The target is a tail protein from metagenomes, possibly a single domain of it.

Target sequence: MANRMLRWYIEGQIGRPKTEVAGTHTLDVDYIPVRVAMTARIASKGDDSTIVDITADNVSIFSDRPALDSQNVKVWTTIPGNVIRKDSVMRLDIVQVANLTYCRDLTIELELSEA

Starting minibinder: DIYYEIAKILLPMLSPEEADRAMRLVNKGLREKDDDEAGDYLEELTAKHMPGLSEDDAFEVAMFALYILRKRAEAAQ

In silico complex, binder last:
Amino acid sequence: MANRMLRWYIEGQIGRPKTEVAGTHTLDVDYIPVRVAMTARIASKGDDSTIVDITADNVSIFSDRPALDSQNVKVWTTIPGNVIRKDSVMRLDIVQVANLTYCRDLTIELELSEA
Amino acid sequence: DIYYEIAKILLPMLSPEEADRAMRLVNKGLREKDDDEAGDYLEELTAKHMPGLSEDDAFEVAMFALYILRKRAEAAQ
Repeated sequence: MANRMLRWYIEGQIGRPKTEVAGTHTLDVDYIPVRVAMTARIASKGDDSTIVDITADNVSIFSDRPALDSQNVKVWTTIPGNVIRKDSVMRLDIVQVANLTYCRDLTIELELSEA
Repeated sequence: DIYYEIAKILLPMLSPEEADRAMRLVNKGLREKDDDEAGDYLEELTAKHMPGLSEDDAFEVAMFALYILRKRAEAAQ
């Protein structure tokens, strides 16, 4: 029984908020979210971060939405362990972009364990 | 920041038509909260006027050019 990794990749500048970027993932069994990481190939600048959300059937899986700041350090952040049911559709949204320069080529990775 | 200084050099190099279109796209981006078109165009202009820059450097310059133009547009409001 191995953990599952979901990945979203958004090519290009992250210059606007947008729902449902880079496609969706549908779960094959029940999962518990473990942790999430963000990284970009080219960092943003400024005081504001790039903030994303991941929803399971339109409900956020986060208590605090993950953010990537201008340091662009990949950090794995733990997530509340609420069960996500089989056949849920996992969607990535960009909810905030940076305020001085935008990051480019953003990757989001979500680690799940089978419930 | 070197890319900011390069962006300041780029902007006076734009033709009147290029500058006008860039500013229209910047203003559109401010209204729509979507800078993708303005950013893409400024990246295109950076590559045109500064062909020695790598793709990544042209992107960085374009983002600072975008920032400068956004600040000009906001000040004109």

All structures and effects on binding described here were computed, not measured.

The first trial made the changes A19L/G39S in the starting design, which served as the template. A19, in helix 2, had no consistent contact with the target, and G39, in helix 3, only grazed the target's Q13. The pair was predicted to impair binding. L19 stayed off the interface, while S39 hydrogen-bonded to Q13. The backbones of binder residues D35 and D36 lost their hydrogen bonds to Q13, and D35 no longer rested against the target's Y102. Neither change could be blamed individually.

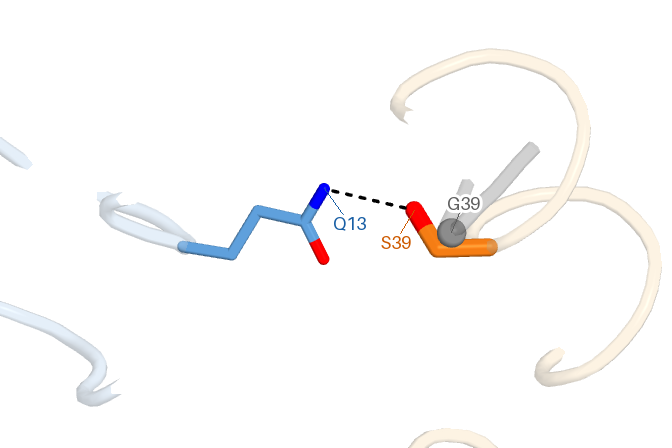
G39S beside the target's Q13, with the old side chain in gray, the new one in orange and target residues in blue. Throughout, dashed lines are the polar contacts of just the one model drawn; the discussion ignores those that don't recur across predictions.

The second trial combined G39S with K33G, at a binder loop residue that brushed the target's R16 and P17. The modelled interaction was essentially unchanged. G33 still skimmed R16, S39 bonded to Q13, and D35 and D36 lost the same contacts as before. Those losses therefore seemed an insufficient explanation for the first result.

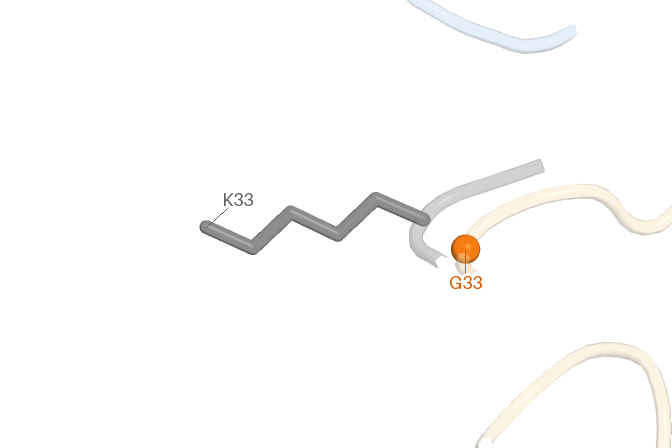
K33G, with no target residue close enough to be drawn.

Next came K33G alone, removing the lysine's light contact with the target's R16 and P17. Predicted binding held level. G33 lay at the fringe of target residues G15, R16 and P17, and the binder's D36 lost its backbone hydrogen bond to Q13. The lysine apparently contributed little in this template.

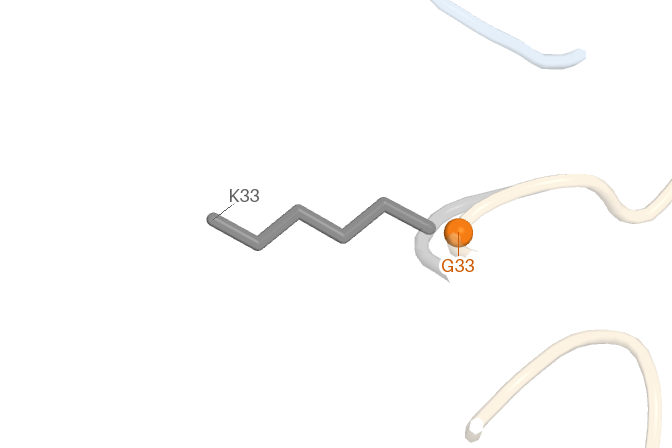
The K33G site, with no target residue near enough to show.

D34E lengthened a binder loop residue that lay against the target's R16 and formed a salt bridge with it. The modelled interaction got weaker. E34 kept both contacts, but the binder's D36 lost its own bridge to R16, and its L66 came away from the target's Y102. The extra methylene may have shifted the fit of neighboring residues despite preserving the charge.

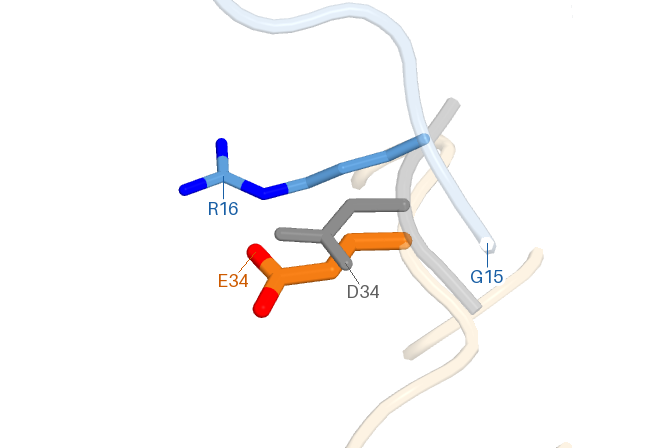
D34E with the target's G15 and R16.

The fifth trial was M63W, in helix 4, where the methionine nestled against the target's T101 and Y102. This was predicted to impair binding severely. The variant could not be placed reliably on the target, so its contacts were unknown. A rigid indole was probably too bulky for a space that a flexible methionine could fill.

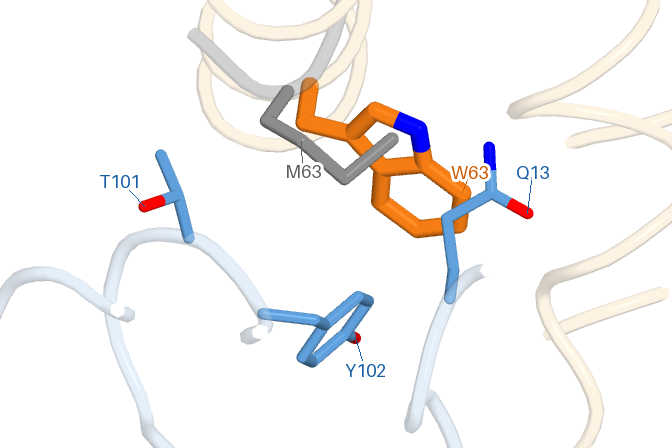
M63W with the target's Q13, T101 and Y102.

E43L replaced a helix 3 glutamate that formed a salt bridge with the target's R104. It made no appreciable difference to predicted binding. L43 only brushed R104, which suggested that the bridge was dispensable, as charge pairs exposed to water often are.

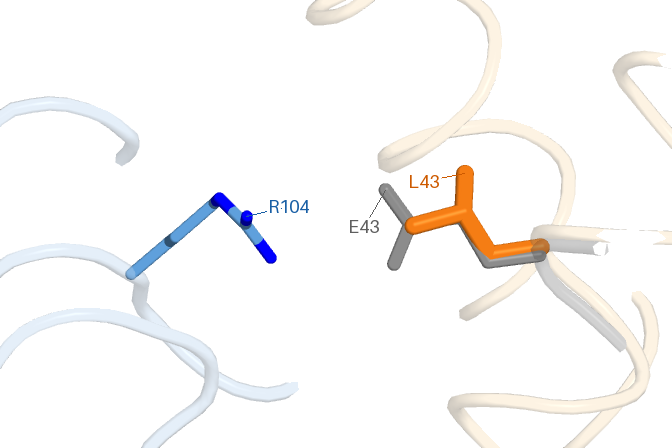
E43L beside the target's R104.

The seventh trial, D35E/D36L, altered adjacent aspartates in helix 3. D35 hydrogen-bonded to the target's Y102 and leaned against it, while its backbone bonded to Q13 and the backbone of G15. D36 bonded to Q13 through both backbone and side chain, and paired with the charge of R16. The modelled interaction got much weaker, and no trustworthy bound arrangement emerged. Lengthening one acid and making the other nonpolar probably disrupted this polar network, although their separate effects were unknown.

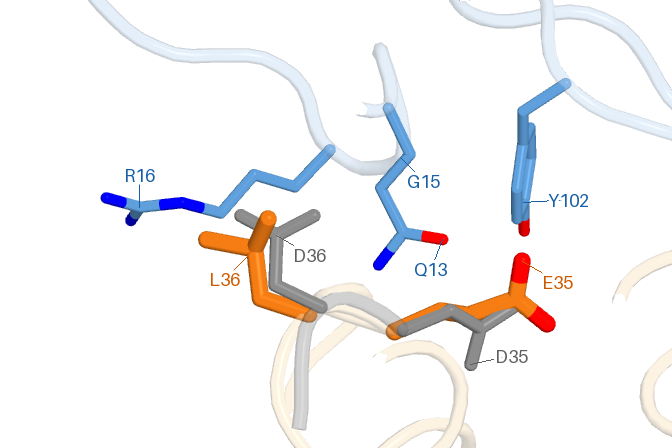
D35E/D36L laid onto the template's pose, with the target's Q13, G15, R16 and Y102.

G39T put a branched side chain where the binder's glycine just reached the target's Q13. The change was predicted to impair binding. T39 pressed against Q13 and hydrogen-bonded to it, and the binder's D1 gained contact with the target's K45. However, D35 and D36 lost their backbone bonds to Q13, and D36 lost its bridge to R16. Threonine's methyl group may have crowded this close approach.

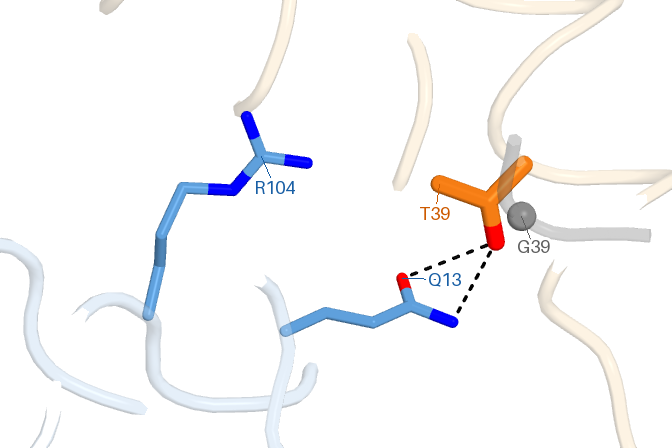
G39T with the target's Q13 and R104.

In the ninth trial, D56Y replaced a helix 4 aspartate that formed a salt bridge with the target's R41 and touched I42. Predicted binding weakened. Y56 kept the I42 contact, and the binder's E55 took over the pairing with R41. That substitute bridge may have been less well placed, or the ring too large for the site.

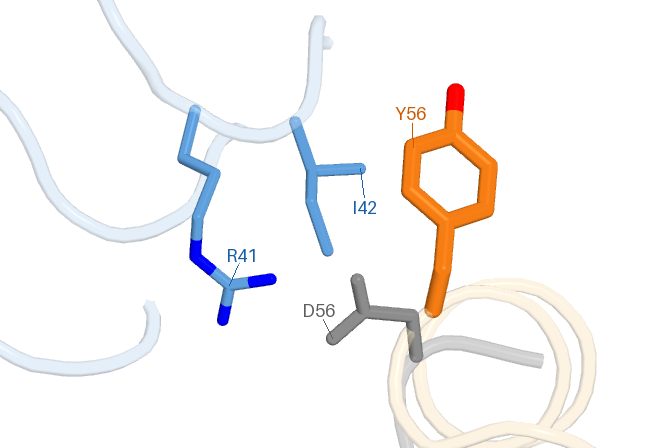
D56Y with the target's R41 and I42.

G39F introduced an aromatic ring at the binder glycine that skirted the target's Q13. The modelled interaction got far weaker, and the complex had no dependable structure. Together with the threonine result, this suggested that there was little room between helix 3 and the target here.

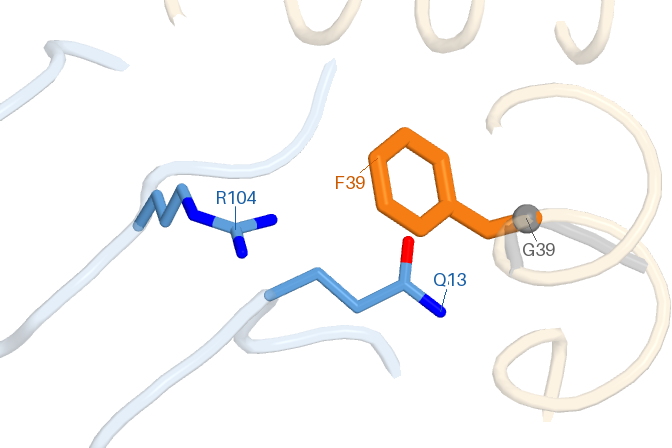
G39F overlaid on the template's pose, with the target's Q13 and R104.

F64T shrank a helix 4 residue that lay against the target's L100 and T101. A large loss of binding was predicted, with no convincing placement of the binder. Threonine probably could not cover the nonpolar surface that the ring had buried, and its lower helix propensity may have added to the cost.

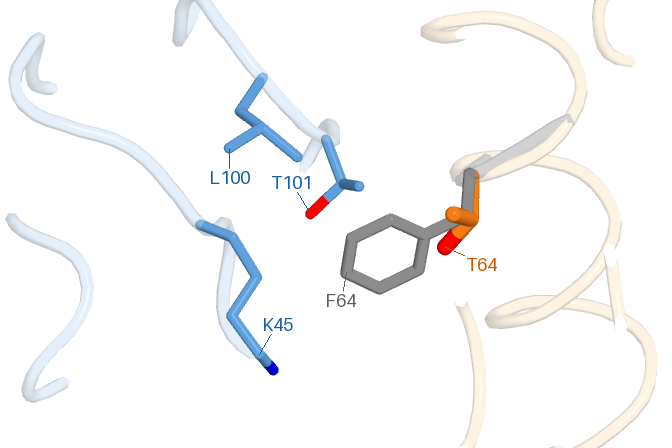
F64T superimposed on the template's pose, with the target's K45, L100 and T101.

The twelfth trial, L10V, concerned a helix 1 residue with no lasting target contact. The modelled interaction stayed about the same. V10 also remained off the interface, and the fold seemed to tolerate the smaller side chain.

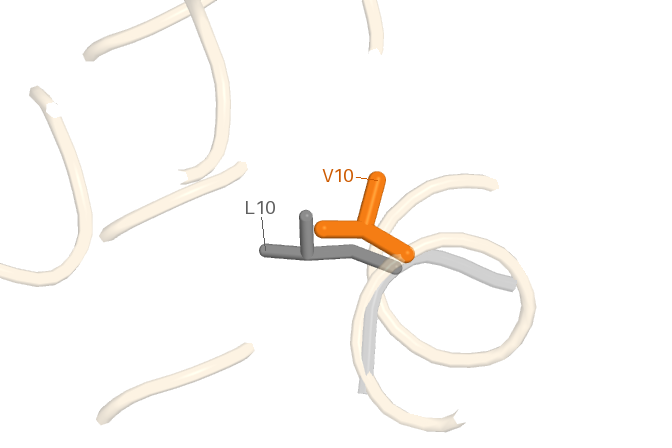
L10V, with no target residue close enough to appear.

F59Y/E60R changed neighbors in helix 4. F59 sat against the target's Q13, I42 and R104, while E60 touched I42. The pair was predicted to improve binding greatly, and it became the new template. Y59 retained the ring's contacts and added hydrogen bonds to the target backbone at Y102 and C103. R60 still lay along I42, and the binder's M63 gained contact with Q13. The tyrosine hydroxyl offered a plausible explanation, since it could anchor the target loop without sacrificing packing, but this trial could not separate it from the charge reversal at position 60.

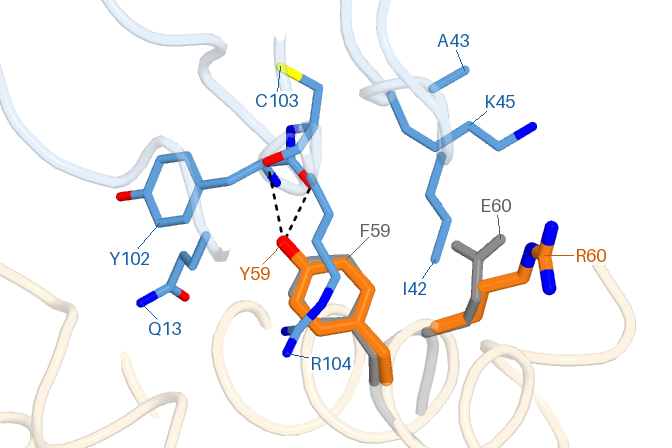
F59Y/E60R with the target's Q13, I42, A43, K45, Y102, C103 and R104.

The fourteenth trial applied G39S alone to this template, whose glycine still made only glancing contact with the target's Q13. The modelled interaction got stronger, and the change was carried forward. S39 hydrogen-bonded to Q13, although the binder's D36 lost its bridge to R16 and Y59 lost its bond to C103. Serine was probably small enough to supply a hydroxyl without crowding. It had brought no gain in the earlier paired trials, so its value may have depended on the accompanying changes.

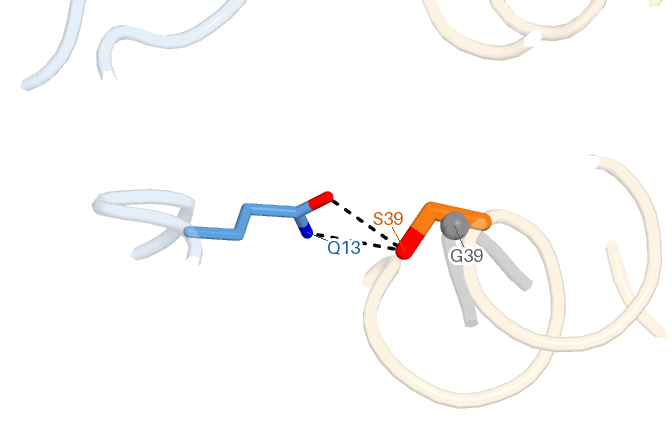
G39S beside the target's Q13.

K33G/Y59F followed. In the template, K33 grazed the target's R16, while Y59 rested on I42 and R104 and bonded to the backbone of Y102. These changes were predicted to impair binding sharply. G33 still brushed R16, and F59 lay against Q13, I42 and R104 but could not make the hydrogen bond. That loss was a likely contributor, though the glycine might also have mattered.

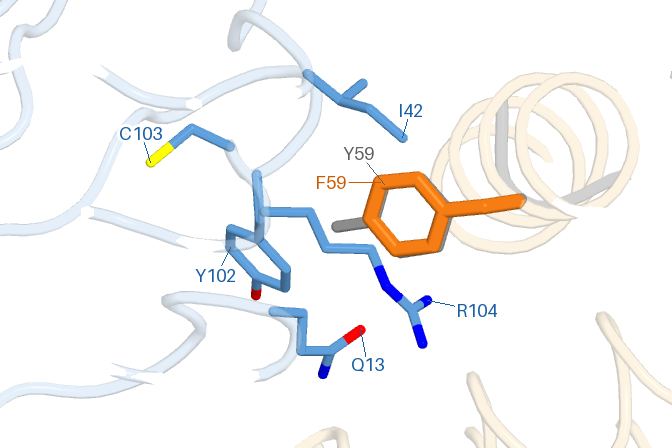
Y59F with the target's Q13, I42, Y102, C103 and R104.

Y59F was then tried alone, removing the hydroxyl that bonded to the target's Y102 backbone from the ring that contacted I42 and R104. The modelled interaction got weaker, though by less than with the pair. F59 again met Q13, I42 and R104, so the missing hydrogen bond was the likely cause. The comparison also suggested that K33G carried a cost in this background, which its contacts did not explain.

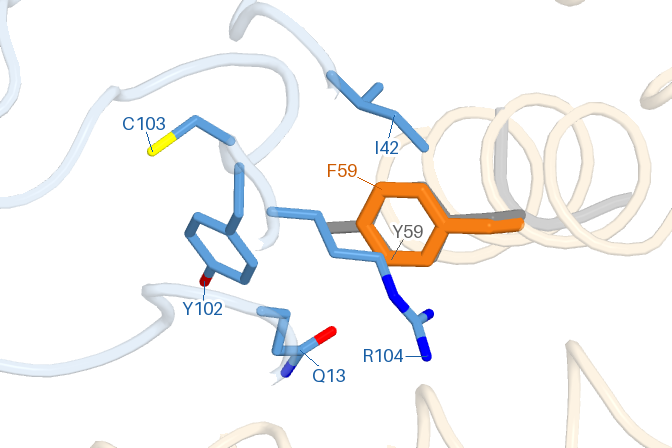
The single change Y59F, with the target's Q13, I42, Y102, C103 and R104.

The best design was that of the fourteenth trial, G39S/F59Y/E60R. It had a confidently modelled interface and was predicted to bind far better than the starting design.

Final sequence: DIYYEIAKILLPMLSPEEADRAMRLVNKGLREKDDDEASDYLEELTAKHMPGLSEDDAYRVAMFALYILRKRAEAAQ

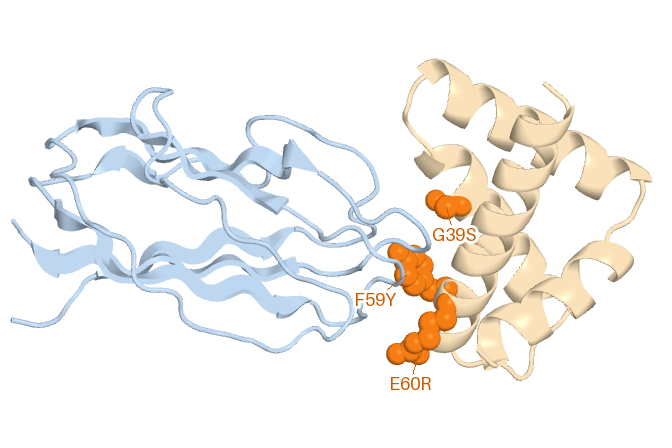
The final complex, with the target in pale blue, the binder in pale orange and side chains that differ from the start as orange spheres.

The predictions favored a binder whose helix 4 covered the target's loops with closely fitted side chains: tyrosine at 59 to lie on I42 and R104 and bond to the Y102 backbone, flexible methionine at 63 against Q13, T101 and Y102, and a large nonpolar ring at 64 on L100 and T101. The binder's Y67 also touched L100 but was never varied, and R60, beside I42, was never tested alone. Around this core, the predictions favored short polar residues: aspartates at 34 for the target's R16, 35 for Y102, 36 for Q13 and 56 for R41, plus serine at 39 for Q13 once Y59 and R60 were present. Binder positions 10 and 43 tolerated the changes tried, while K33 appeared worth keeping. The changes to avoid were added bulk at 39 beyond serine, tryptophan at 63, tyrosine at 56, threonine at 64, glutamate at 34, the D35E/D36L pair and removal of the hydroxyl at 59.